Editing a minibinder against an antibiotic biosynthesis monooxygenase

Our target is an antibiotic biosynthesis monooxygenase from Alphaproteobacteria.

The target sequence, possibly one domain of the protein: MTHTFFNIITLPEGDDTEALKAWAAVGDWMEQQPGFLGSTLYRNRRQPNTLINKGRYETEDSFMASVKNPEFQRLSQVLTDLGVERLAGLYDEIKSFGAGGN

The starting binder, 77 residues long: MDEEILKLTKEVELKNEKEAEGFFLFSKQFVDFVIFNPKKKELFRNNFVYWANYLWDVPEEAAEKLADKLIKVAEAQ

Backbone model:
Amino acid sequence: MTHTFFNIITLPEGDDTEALKAWAAVGDWMEQQPGFLGSTLYRNRRQPNTLINKGRYETEDSFMASVKNPEFQRLSQVLTDLGVERLAGLYDEIKSFGAGGN
Amino acid sequence: MDEEILKLTKEVELKNEKEAEGFFLFSKQFVDFVIFNPKKKELFRNNFVYWANYLWDVPEEAAEKLADKLIKVAEAQ
């Protein structure tokens, strides 16, 4: 069973180049961590300073070990210094709907 | 400010002392969130208490007391 993590991200208005670079640095570090299964960063088309990151981890323990690591916290501080808000959580699936066959 | 945050986080007894640096840095980020967005301090307080309990096993009452002290540090800025 994989564990899905969503981070709702609010960028300060204006040039987000440095914020996206800082996010990539966190992602590059996370790619090297045991149990990380991947993540994808999405931008809201109508609210371009709102992003969502969907991440997946093998186990709850692997997620916890990664985010408790002081290096993760140090890398994410760069985002905080840039004024990037983040509201993260683990999400359970309530219901899924399939695409139609026909 | 960092010295005050460090002192306050050390008042909380962690289950694993190797995790103290991560907890300090997380607590520092909480202070910065409150400084940057004071109108959202209750949202950030609830978030801090949840993650302190979930990640570092800090008892909820202890996490609430710490959060309130850290908010005072943020508001003194």

Every structure and binding outcome we discuss is a computational prediction, not a measurement.

We begin with E19→I and L25→K in the binder. Predicted binding is weaker than for the reference, our name for the best design so far, here the starting one. Originally, E19 forms a salt bridge with the target's K68, and L25 rests against the target's P70 and Q73. The edits remove an acid and put a charge on a greasy contact, but the variant cannot be placed reliably, so we cannot tell which matters.

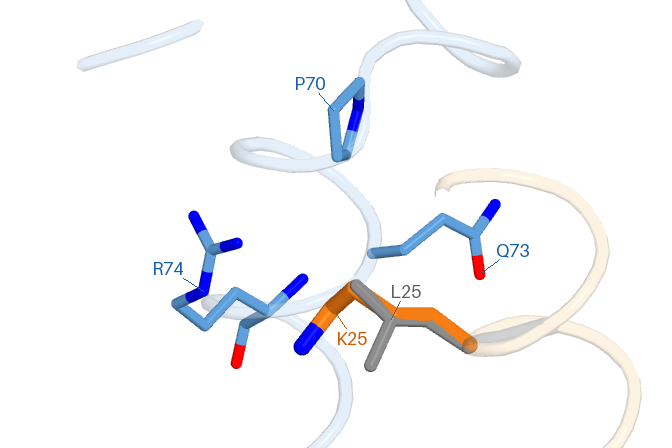
L25→K, overlaid on the earlier design's pose near target P70, Q73 and R74, with the old side chain gray, the new one orange and target residues blue. Here and below, any dashes link polar atoms that lie close in one sampled model; the discussion ignores those that don't recur across predictions.

For the binder carrying F44→Y, association is predicted to be strongly favored over the reference. F44, in the binder's third helix, has no lasting contact with the target. Tyrosine adds a hydroxyl and hydrogen bonds to E85, on a target strand. That bond plausibly explains the gain, even though the binder's Q29 loses its bonds to target S76 and T80. This becomes the reference.

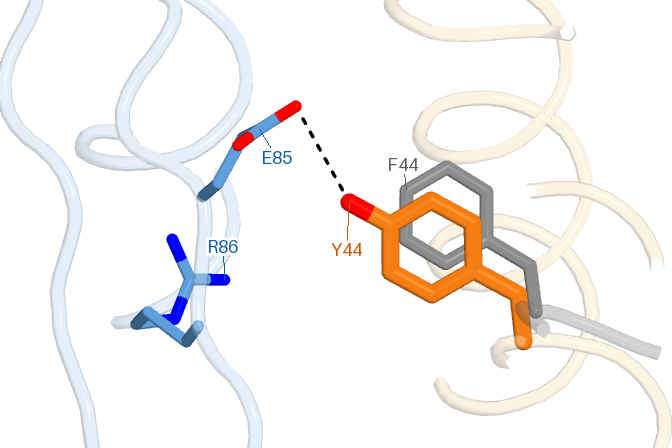
F44→Y beside target E85 and R86.

Now F36→R: predicted binding goes up sharply. In the binder's second helix, F36 lies against target G83 and E85. Arginine lies against G83 and D81 and hydrogen bonds to the target backbone at T80 and D81. Carbonyls near the end of a helix often lack partners, so a long, positive donor probably suits this spot. The binder's Q29 also gains bonds to target Q73 and S76, while K40 loses its salt bridge to target E85. We carry R36 forward alongside Y44.

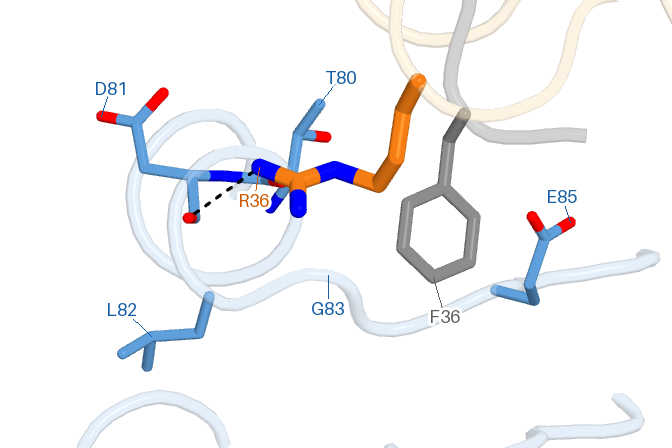
F36→R among target T80, D81, G83 and E85.

Binding for the E19→W variant is predicted to be far weaker than for the reference. Tryptophan still touches the target's K68 but cannot form glutamate's salt bridge, and the binder's Q29 loses its bonds to target Q73 and S76. Contact alone seems a poor substitute for charge pairing here. We keep E19.

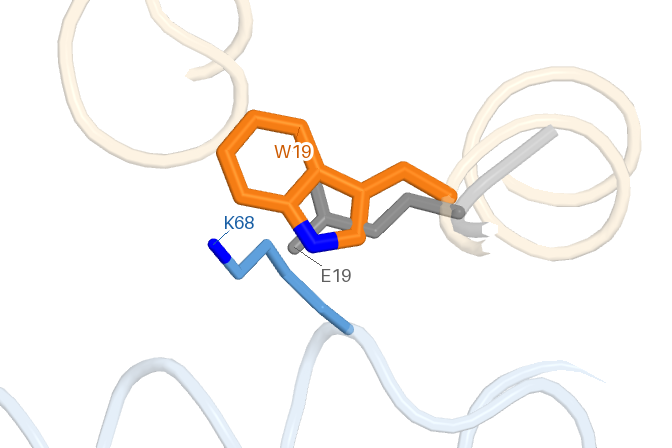
E19→W next to target K68.

With D32→T, the modelled association is strongly disfavored. The binder's D32 hydrogen bonds to target Q77, although it sits near the like charge of target D81. Threonine removes that repulsion and leans on target T80, but it gives up the Q77 bond, and the binder's Q29 again lets go of target Q73 and S76. The lost bonds may outweigh the relief. The reference stands.

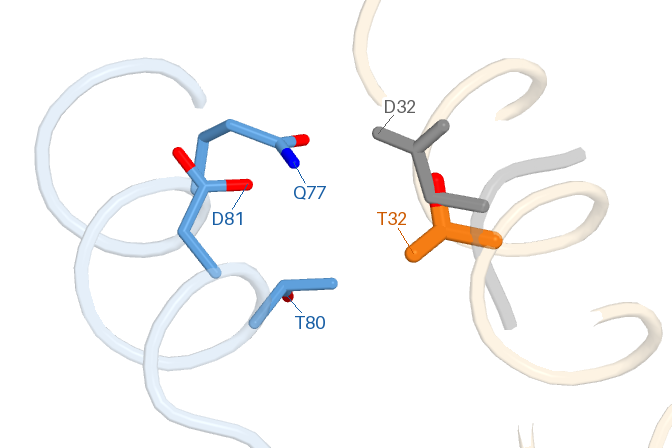
D32→T facing target Q77, T80 and D81.

Take E19→D together with D32→T: predicted binding goes down. The shorter acid keeps the salt bridge to target K68, though it no longer nestles against it. T32 again trades the bond to target Q77 for contact with T80, and the same Q29 bonds disappear. The drop is milder than with D32→T alone, for no obvious reason in the contacts. We keep neither edit.

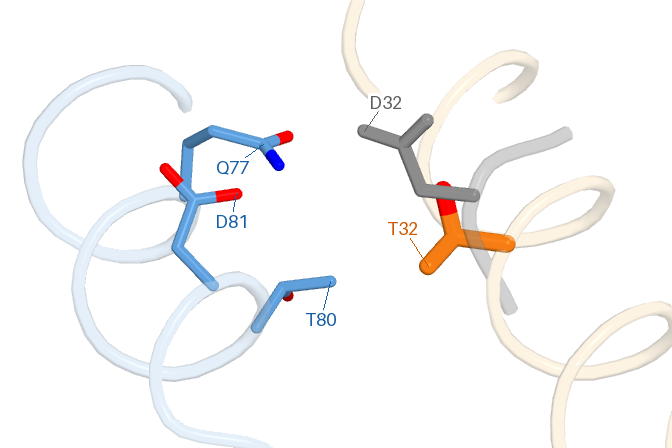
D32→T, from the design that also carries E19→D, with target Q77, T80 and D81.

The L55→I variant is computed to bind much more weakly than the reference. L55, in the binder's third helix, sits against target M64, V67 and K68, and its backbone hydrogen bonds to K68. Isoleucine keeps the side-chain contacts and adds target F63, but the backbone bond is gone. Branching close to the main chain may disturb how this helix seats itself. Leucine stays.

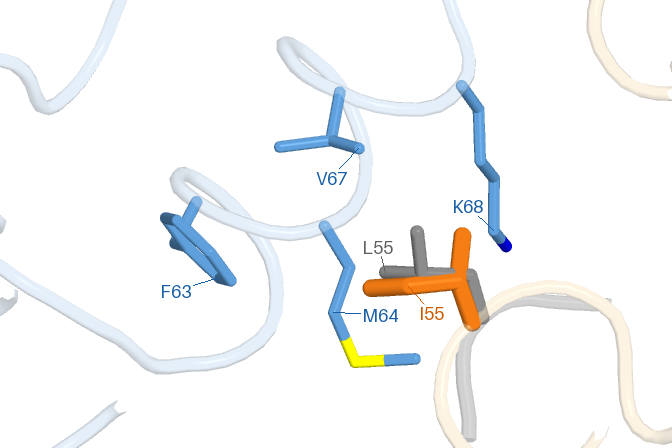
L55→I against target F63, M64, V67 and K68.

For the binder carrying E21→K and L55→F, association is predicted to be heavily disfavored. Lysine still touches target P70, but it replaces a salt bridge to target R74 with a like charge. Phenylalanine keeps leucine's contacts, including the backbone bond, and adds target F63. Meanwhile the binder's Q29 loses its bonds to target Q73. Charge reversal, extra bulk or both could be responsible, and we set the pair aside.

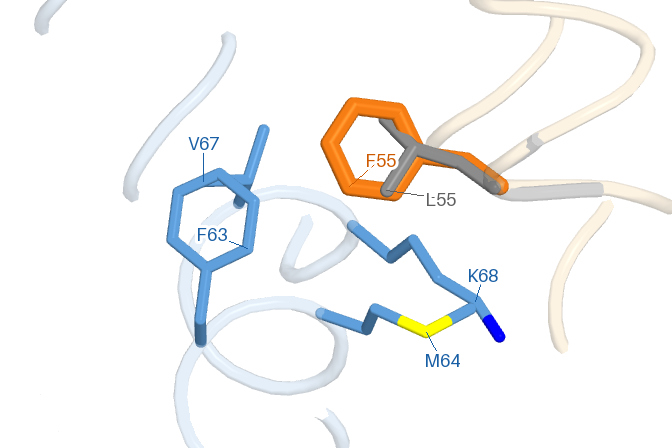
L55→F, from the design that also carries E21→K, with target F63, M64, V67 and K68.

On to Y54→W: predicted binding stays put. The binder's Y54 covers target E60, F63, M64 and L90 and hydrogen bonds to E60. Tryptophan covers the same residues without the bond, which suggests that aromatic coverage is what counts. With nothing gained, we retain tyrosine.

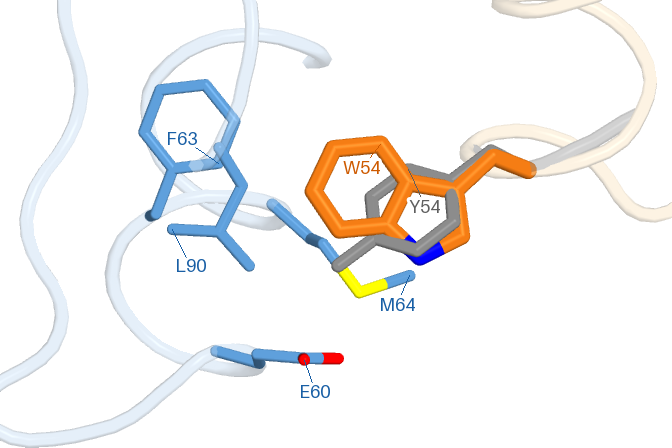
Y54→W over target E60, F63, M64 and L90.

Binding strength for the E21→A variant is modelled as level with the reference. Alanine loses the salt bridge to target R74 but still touches P70, and the binder's K18 now meets that proline too. The bridge looks dispensable, as exposed ion pairs often are. The reference is unchanged.

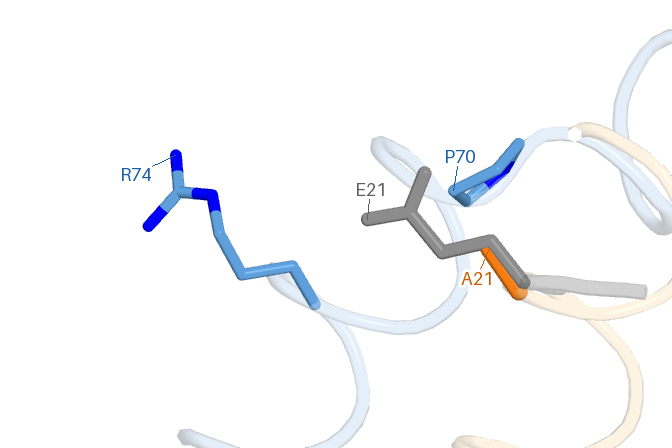
E21→A near target P70 and R74.

With D32→T and F33→Q together, the computed association is favored over the reference. This time T32 both hydrogen bonds to target Q77 and rests on T80, with no acid left to repel target D81. F33 lay against target T80 and E85, whereas glutamine only grazes T80. The binder also loses Q29's bond to target R86 and Y54's contact with target F63.

Remember that D32→T alone fared much worse against this same reference, so F33→Q changes how threonine is received. Perhaps removing the ring lets it settle against the target helix. We have no design with F33→Q alone, and the pair goes forward together in our new reference.

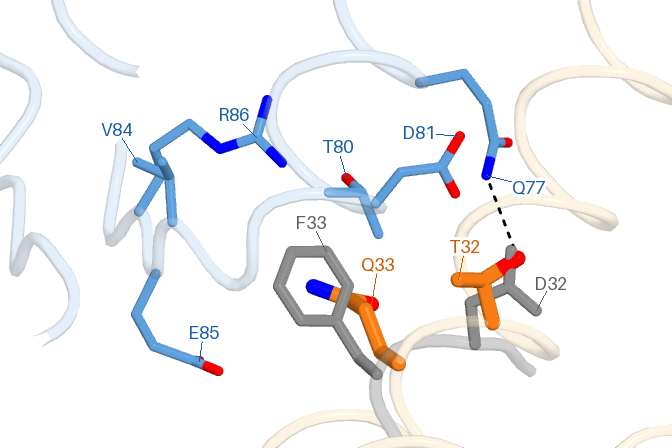
D32→T and F33→Q with target Q77, T80, D81, E85 and R86.

Next, Y44→R: predicted binding holds steady. Tyrosine touches and hydrogen bonds to target E85, while arginine bonds to the backbone of target R86 instead. Both offer this strand a hydrogen bond that the original phenylalanine could not, which may be why they are interchangeable. We stay with Y44.

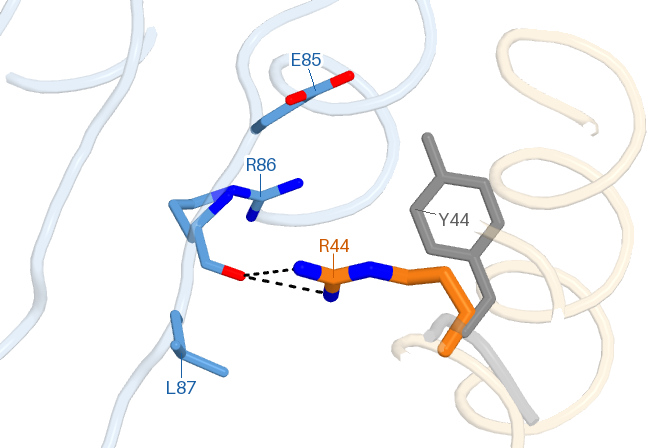
Y44→R beside target E85, R86 and L87.

The E21→V variant is expected to bind about as well as the reference. Like alanine, valine drops the salt bridge to target R74 and keeps contact with P70, joined again by the binder's K18. A small neutral side chain seems sufficient here but offers no advantage, so E21 remains.

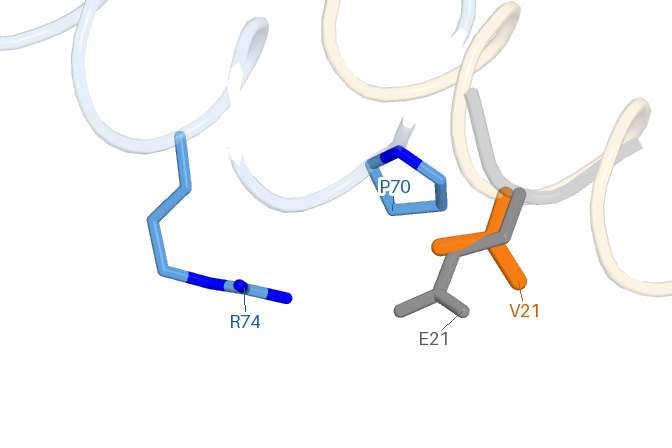
E21→V near target P70 and R74.

For the binder carrying Y54→F, predicted association is on par with the reference. Removing the hydroxyl removes the bond to target E60, while the ring still covers E60, M64 and L90. That agrees with the tryptophan result: the ring appears to matter more than the bond. The reference stands.

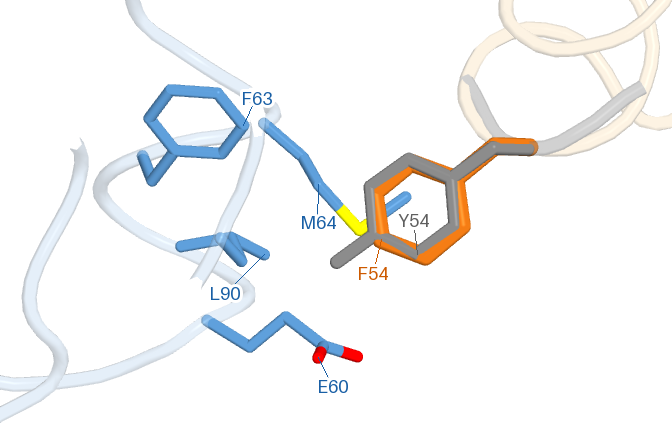
Y54→F over target E60, F63, M64 and L90.

Consider F26→V: predicted binding goes down. Both side chains touch target Q73 from the binder's second helix, but valine offers less surface and is less comfortable in a helix. Elsewhere in the binder, Q29 loses its bond to target S76 and R36 no longer lies against target D81. The ring may help hold this stretch in place, and we keep it.

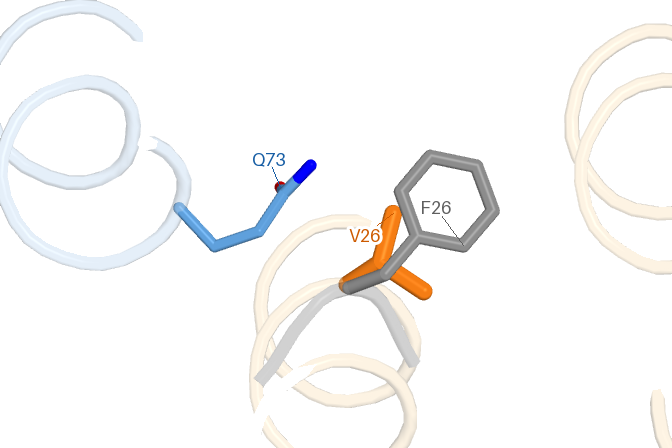
F26→V next to target Q73.

Binding strength for the I5→V variant seems level with the reference in the prediction. This position is in the binder's first helix, and neither residue makes a consistent contact with the target. A few contacts shift elsewhere, but trimming one methyl group here appears harmless. We leave I5 in place.

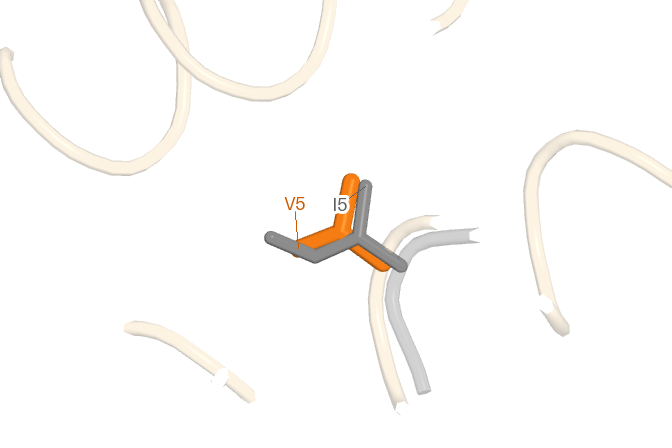
I5→V, with no target residue near enough to be drawn.

With E19→D on its own, the modelled association matches the reference. Aspartate no longer lies along target K68 but preserves the salt bridge. Set beside the tryptophan result, this suggests that the negative charge matters more than side-chain length. E19 is retained.

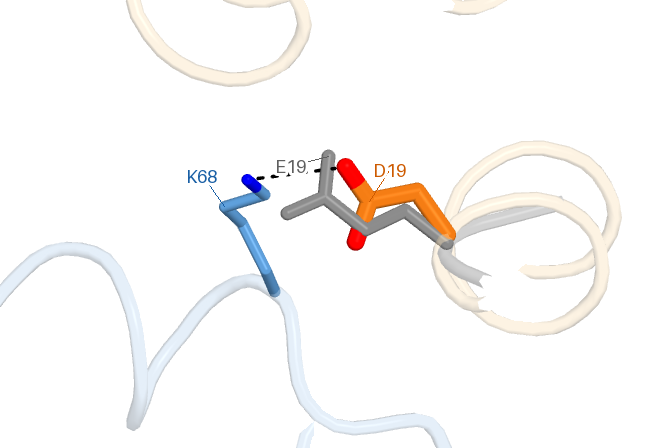
E19→D next to target K68.

Then K28→E: predicted binding stays about the same. Lysine and glutamate alike merely brush target Q77 from the binder's second helix. Reversing a charge at the rim, beside a neutral residue, apparently makes little difference, and we do not adopt it.

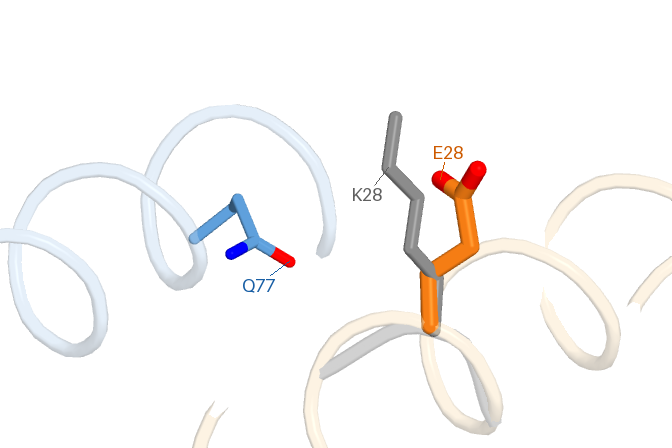
K28→E near target Q77.

The variant with F26→T and W56→Y is predicted to bind more weakly than the reference. Threonine swaps the ring's contact with target Q73 for a hydrogen bond, and tyrosine rests on target K68 as tryptophan did. The binder's Q29 loses its bond to target S76 and gains one to R86. The valine result makes us suspect position 26, but we cannot separate the two edits, and neither is kept.

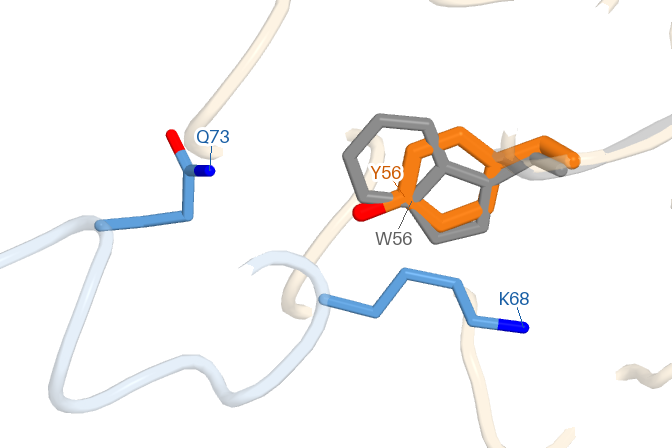
W56→Y, from the design that also carries F26→T, with target K68 and Q73.

Our best design, then, carries D32→T, F33→Q, F36→R and F44→Y. It is predicted to bind far better than the starting binder, with a confidently modelled interface.

Its sequence: MDEEILKLTKEVELKNEKEAEGFFLFSKQFVTQVIRNPKKKELYRNNFVYWANYLWDVPEEAAEKLADKLIKVAEAQ

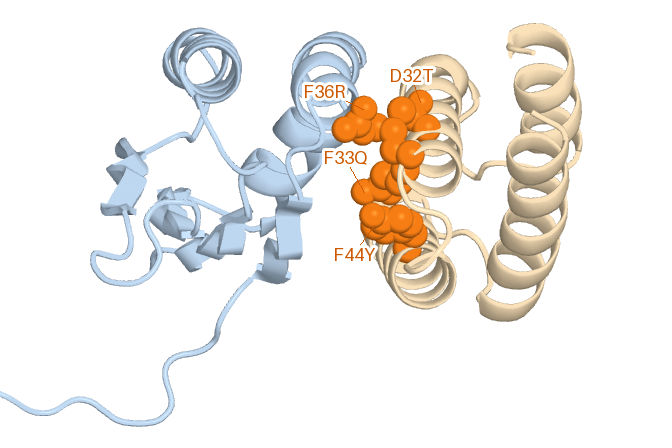
The whole final complex, with the target pale blue, the binder pale orange and the side chains that differ from the start as orange spheres.

So what does this target want? The predictions favor hydrogen bond donors where its helix gives way to a strand: arginine at binder position 36 for the backbone of target T80 and D81, and tyrosine or arginine at 44 for target E85 or R86. Along that helix, they favor threonine at 32 when paired with glutamine at 33, and phenylalanine at 26. The binder's Q29, never edited, bonds to target Q73, S76 and T80, and L25 rests on target P70, Q73 and R74.

At the target's hydrophobic patch around F63, M64, V67 and L90, the predictions favor leucine at binder position 55 and accept any of the three aromatic rings tried at 54, with W51 alongside throughout. Target K68, flanked by the binder's W56, prefers an acid of either length at 19. Binder position 21 tolerates small neutral residues, and the edits at 5 and 28 make little difference.

The predictions argue against losing the acid at 19, small branched residues at 26, isoleucine at 55, threonine at 32 while phenylalanine remains at 33, and lysine at 21 combined with phenylalanine at 55.